# A nanobody against ribosomal protein uL11

A proline in a proline-rich loop marks one edge of this site on large ribosomal subunit protein uL11 from Akkermansia muciniphila. Beside it lie short helical stretches joined by a turn.

Target sequence: MAKEITKIIKLQINAGAANPSPPVGPALGQAGVNIMAFCKEFNAATQKQAGDLLPTVITVYKDKSFSFITKQPPGSVLLKKAAGVASGSGEPNKKKVATLSKAKLMEVVNTKLPDLNTKDPERAARILAGQARQMGIEVEGM

Starting nanobody, numbered sequentially rather than by an antibody scheme: DVQLVESGGGLVQPGGSLRLSCAASESIASWNNAAWYRQGPGEQRELVAVINSDGDTWYADSVKGRFTISRDNAKNMVYLLMSNLRPEDTAVYYCNRVYEEPWGQGTQVTVSS

Nothing here was measured; every structure and outcome is a prediction.

That proline, target Pro20, initially touched the binder's framework Leu47 and CDR2. CDR1 met the turn at target residues 32–34, and CDR3 lay against the helix carrying target Pro26. Each mutant was built on, and compared with, the best design so far, called the template.

## 1. Trp58→Ile/Glu100→Gln

Binder Trp58 in CDR2 packed against target Asn19, Pro20 and Met36, while Glu100 in CDR3 grazed target Gly29 and Gln30. Versus the template, this mutant was predicted to bind far worse. No reliable pose emerged. Isoleucine may have been too small to replace the broad ring, though neither replacement was tested alone.

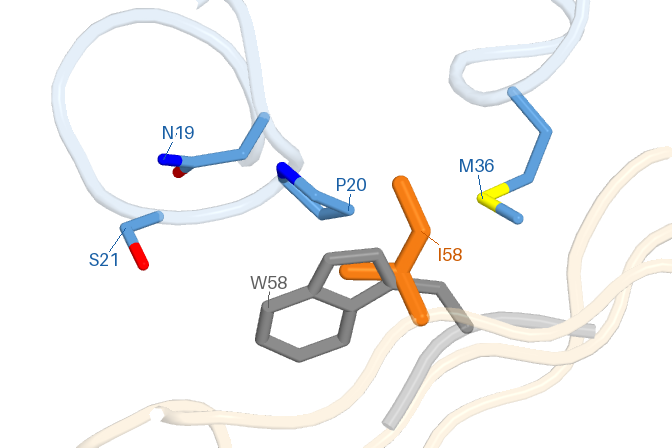
Binder Trp58→Ile near target Asn19, Pro20 and Met36, with the old side chain gray, the new one orange and target residues blue. Only one of the repeated predictions is pictured each time, with dashes for its possible hydrogen bonds; the description keeps to bonds found in a majority of the models.

## 2. Asn32→Gln/Asp56→Ile

Binder Asn32 in CDR1 hydrogen-bonded to the target's Gly32 backbone and rested on its Asn34; Asp56 in CDR2 formed a salt bridge with target Lys40. After these replacements, the binder showed a large loss in predicted affinity. Its placement became uncertain. A longer amide could have overshot the backbone, and isoleucine cannot pair with lysine.

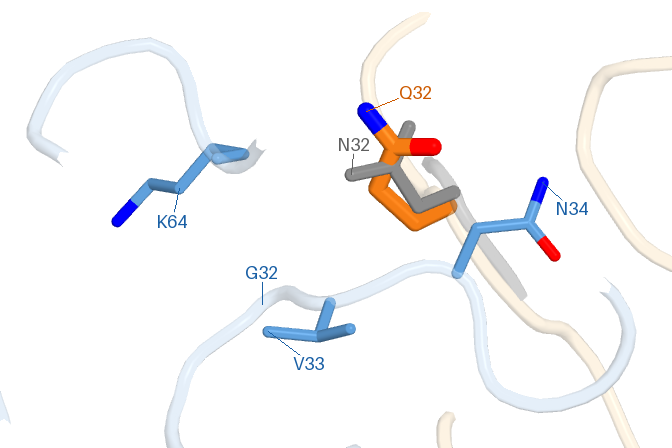
Binder Asn32→Gln beside target Gly32, Val33 and Asn34.

## 3. Asn52→Asp/Val98→Gly

Binder Asn52 in CDR2 hydrogen-bonded to target Asn34, and Val98 in CDR3 packed against target Gly29 and Ile35. Under this pair, computed affinity moved upward, and the mutant became the template.

Asp52 lay against target Asn34 and Met36, while Gly98 only brushed Gly29 and Gln30. Binder Asp56 gained contact with target Met36, and Glu100 with Gln30; Val50 lost target Pro20, and Trp58 lost Asn19. Removing the valine side chain may have let the binder settle differently, but either replacement could explain the gain.

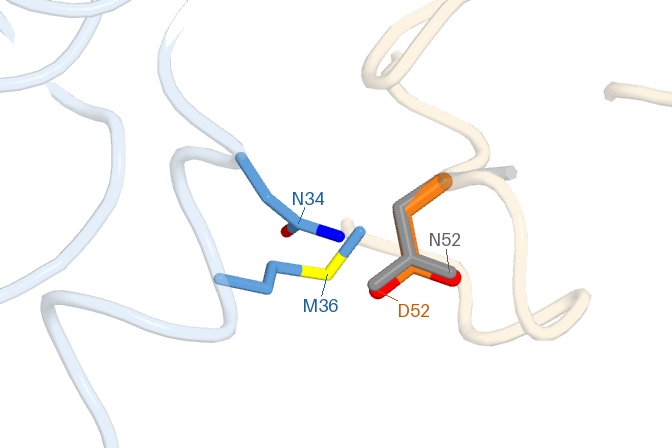
Binder Asn52→Asp beside target Asn34 and Met36.

## 4. Thr57→Asn/Glu100→Ser

Binder Thr57 in CDR2 hardly reached target Met36, whereas Glu100 now leaned on target Gln30. The predicted outcome for binding was essentially no change, and the template stayed. Both new side chains made only glancing contact with those partners, suggesting that neither old one contributed much.

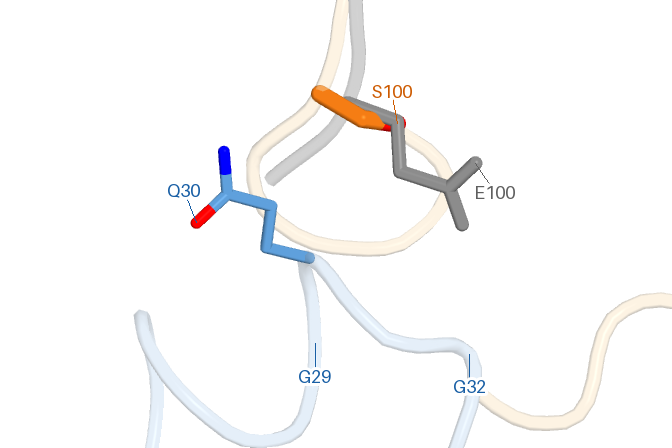
Binder Glu100→Ser near target Gly29, Gln30 and Gly32.

## 5. Asp56→Ser/Trp58→Arg

Binder Asp56 touched target Met36 and paired with Lys40, and Trp58 covered target Pro20. Versus the template, modelled binding was far worse, with no dependable pose. Arginine is a plausible culprit, since a flexible, charged side chain poorly imitates an aromatic face against proline, but the salt bridge was removed too.

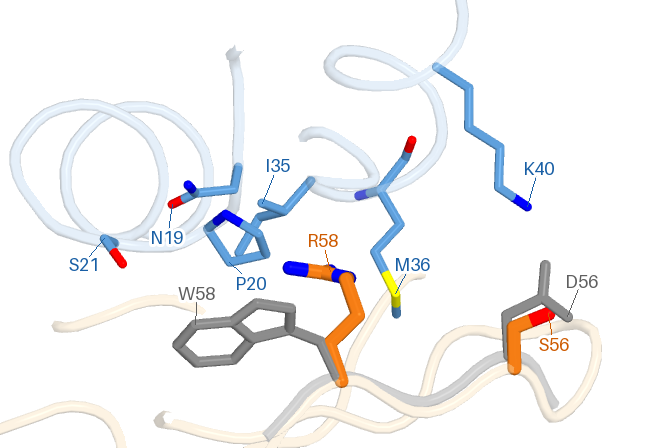
Binder Asp56→Ser/Trp58→Arg, laid onto the template's pose, near target Pro20, Met36 and Lys40.

## 6. Asn32→Tyr/Asn33→Thr

Binder Asn32 bonded to the target backbone at Gly32. Its CDR1 neighbor Asn33 bonded to the backbone of target Val33 and Ile35 and packed against Ile35. After both were replaced, expected affinity fell steeply, and the binder could not be placed with confidence. An asparagine amide can donate and accept hydrogen bonds at once, in a geometry that these hydroxyl-bearing side chains probably could not copy.

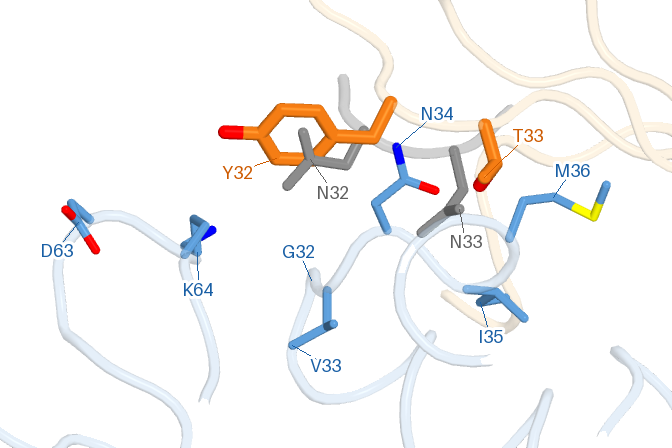
Binder Asn32→Tyr/Asn33→Thr beside target residues Gly32 through Met36.

## 7. Asn33→Ser/Tyr99→Glu

Binder Asn33 held the target backbone, while Tyr99 in CDR3 lay on target Pro26 and Gln30. Under these replacements, predicted affinity moved sharply downward. No convincing complex formed. Serine was perhaps too short to bridge the backbone groups, and glutamate offered charge where a ring had covered proline.

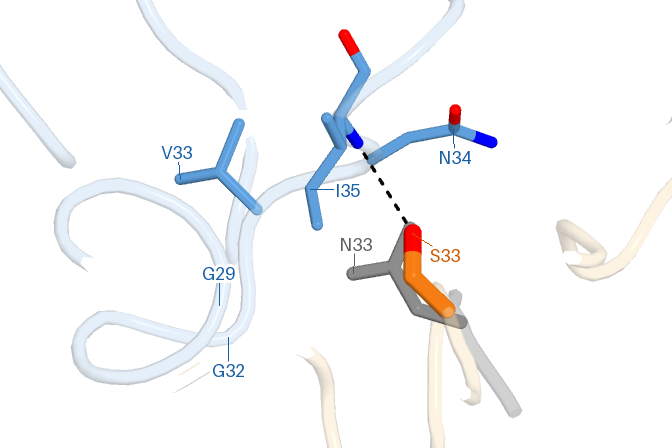
Binder Asn33→Ser beside target Val33, Asn34 and Ile35.

## 8. Asp52→Val/Tyr99→Trp

Binder Asp52 touched target Asn34 and Met36, and Tyr99 touched target Pro26 and Gln30. The computed outcome for binding was a decline.

Val52 kept both partners, and Trp99 still covered target Pro26. The backbones of binder Trp99 and Gly98 hydrogen-bonded to target Gln30, while Asp56 lost target Met36. These contacts did not readily explain the decline.

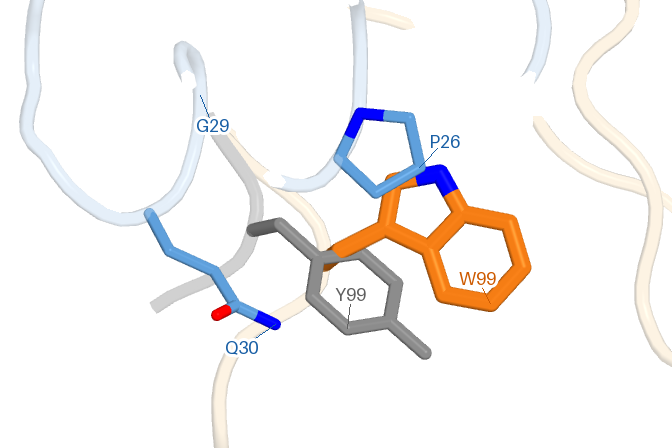
Binder Tyr99→Trp near target Pro26, Gly29 and Gln30.

## 9. Asn33→Leu/Thr57→Met

Binder Asn33 bonded to the backbone of target Val33 and Ile35; Thr57 merely skimmed target Met36. Versus the template, the mutant was expected to bind far worse, and its pose was unresolved. Leucine resembles asparagine in size but has no side-chain hydrogen-bonding groups, making it the likelier cause.

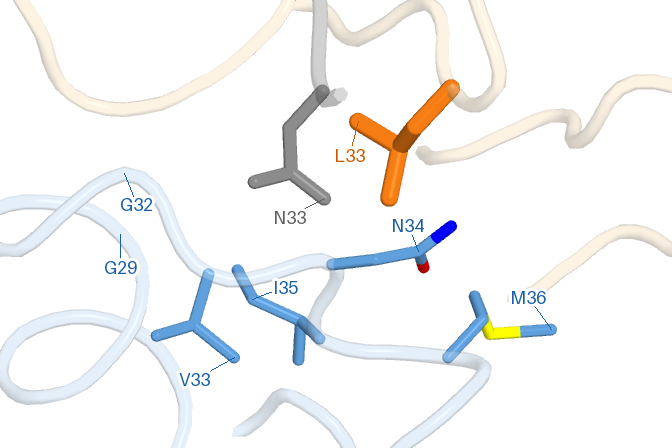
Binder Asn33→Leu near target Val33, Ile35 and Met36.

## 10. Asn32→Asp/Asn33→Asp

Both binder asparagines hydrogen-bonded to the target backbone around the turn. After their replacement, the binder showed a large loss in modelled affinity and had no trustworthy pose. Aspartate preserves the shape but lacks the donor group, so the pair may have presented negative charges to backbone carbonyl oxygens.

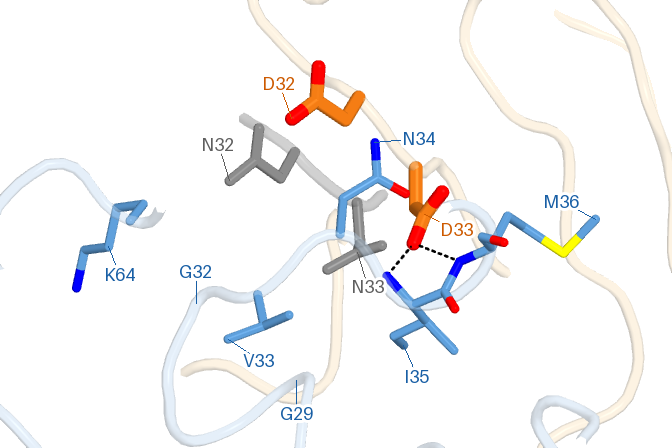
Binder Asn32→Asp/Asn33→Asp beside target Gly32, Val33, Asn34 and Ile35.

## 11. Val50→Ile/Trp58→Phe

In the template's CDR2, Val50 touched target Met36 and Trp58 touched target Pro20. Under this pair, predicted affinity moved upward, and the mutant became the template.

Ile50 reached target Pro20, and Phe58 spanned target Asn19, Pro20 and Met36. Binder Gly98 gained a backbone-to-backbone hydrogen bond with target Gln30, while Asp56 drew away from Met36. A larger aliphatic group beside a smaller ring may have fitted this hydrophobic patch more closely.

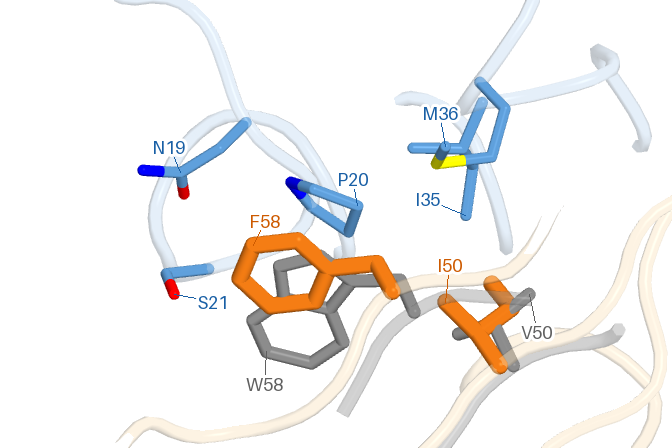
Binder Val50→Ile/Trp58→Phe near target Asn19, Pro20 and Met36.

## 12. Asp52→Tyr/Asp56→Trp

In this template, binder Asp52 hydrogen-bonded to target Asn34 and packed against Asn34 and Met36; Asp56 only grazed Met36. The predicted outcome for binding was a steep decline, without a credible pose. The bulky rings probably crowded this part of the site.

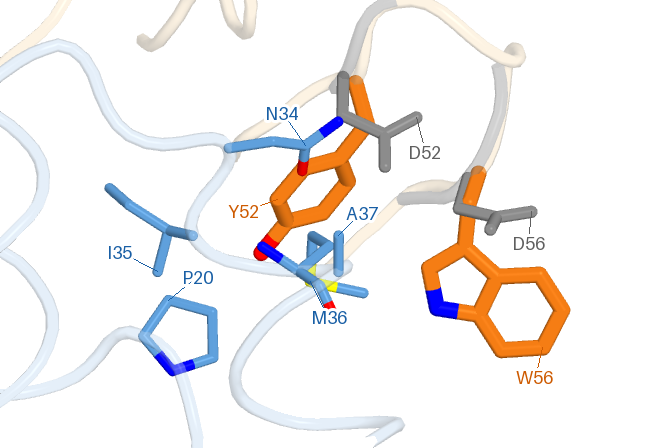
Binder Asp52→Tyr/Asp56→Trp, laid onto the template's pose, near target Asn34, Met36 and Ala37.

## 13. Glu100→Arg/Glu101→Lys

Binder Glu100 rested on target Gln30, while its CDR3 neighbor Glu101 had no lasting target contact. Versus the template, the mutant was predicted to bind better, and it was carried forward.

Arg100 packed against target Gly29 and Gln30, whereas Lys101 remained free. Binder Tyr99 gained a hydrogen bond to the target's Pro20 backbone and contact with Ile35. Asp56 packed against target Lys40, and Gly98 lost its backbone bond. No salt bridge appeared at either replaced position, so arginine's longer reach, the overall charge shift, or both may have helped.

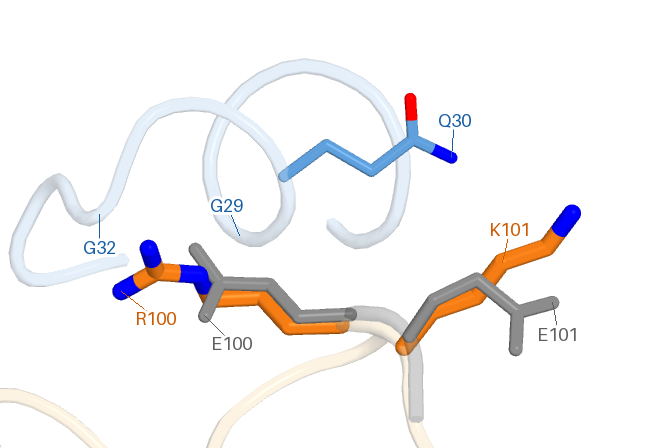
Binder Glu100→Arg/Glu101→Lys near target Gly29, Gln30 and Gly32.

## 14. Asn33→Ile/Asp52→Gly

Binder Asn33 gripped the backbone of target Val33 and Ile35, and Asp52 bonded to target Asn34 while touching Met36. After these replacements, computed affinity fell far below the template's.

Ile33 packed against target Ile35 and Met36 without the hydrogen bonds, and Gly52 made no stable contact. Binder Asn32 lost its backbone bond too, and Arg100 left target Gln30. Neither the hydrophobic packing nor a new salt bridge from binder Asp54 to target Lys40 appeared to compensate.

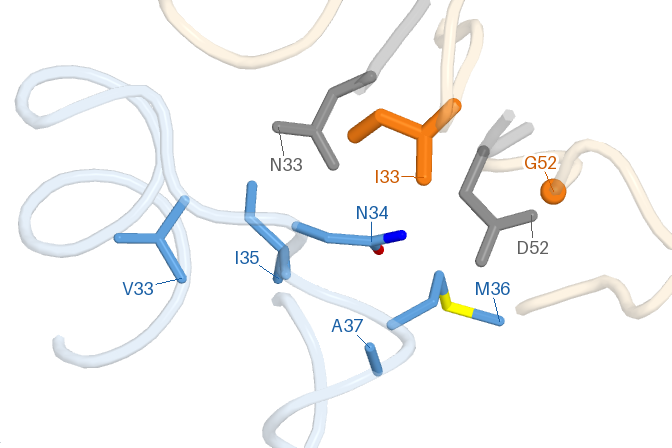
Binder Asn33→Ile/Asp52→Gly near target Asn34, Ile35 and Met36.

## 15. Asp56→Ser/Phe58→Tyr

Binder Asp56 packed against target Met36 and Lys40, forming a salt bridge with the latter; Phe58 covered target Asn19, Pro20 and Met36. Under this pair, predicted affinity barely moved, and the template stayed.

Ser56 hydrogen-bonded to target Lys40, Tyr58 kept the ring's contacts, and binder Ile50 gained target Ile35. The salt bridge thus seemed dispensable here, pointing to Arg58 as the likelier problem in mutant 5.

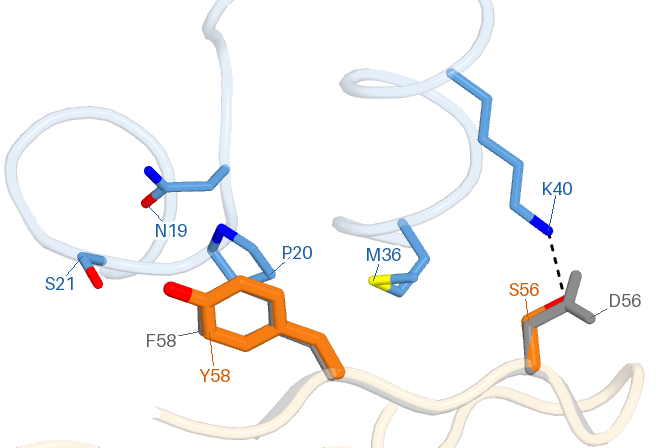
Binder Asp56→Ser/Phe58→Tyr near target Pro20, Met36 and Lys40.

## What the target favors

Mutant 13 was the best design overall, carrying Val50→Ile/Asn52→Asp/Trp58→Phe/Val98→Gly/Glu100→Arg/Glu101→Lys. It had a confidently modelled interface and was predicted to bind far better than the starting nanobody.

Final sequence: DVQLVESGGGLVQPGGSLRLSCAASESIASWNNAAWYRQGPGEQRELVAIIDSDGDTFYADSVKGRFTISRDNAKNMVYLLMSNLRPEDTAVYYCNRGYRKPWGQGTQVTVSS

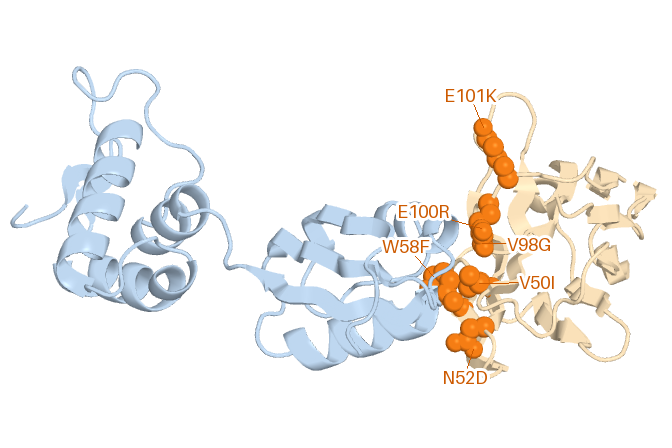
The final complex, with the target pale blue, the binder pale orange and side chains that differ from the start as orange spheres.

The predictions favored asparagines at binder positions 32 and 33 to hydrogen-bond with the target backbone from Gly32 to Ile35. Every mutant altering either fared far worse, although none altered just one residue. Around target Pro20 and Met36, they favored hydrophobic Leu47 and Ile50 beside an aromatic ring at binder position 58, with phenylalanine or tyrosine both serving.

Compact polar side chains suited binder position 52, facing target Asn34, and position 56, facing Lys40. Along the target helix from Gly25 to Gln30, the preferred CDR3 combined Gly98, Tyr99 and Arg100, followed by Lys101. The predictions argued against losing the CDR1 amides, removing the rings at binder positions 58 or 99, or putting bulky aromatics at 52 and 56 together.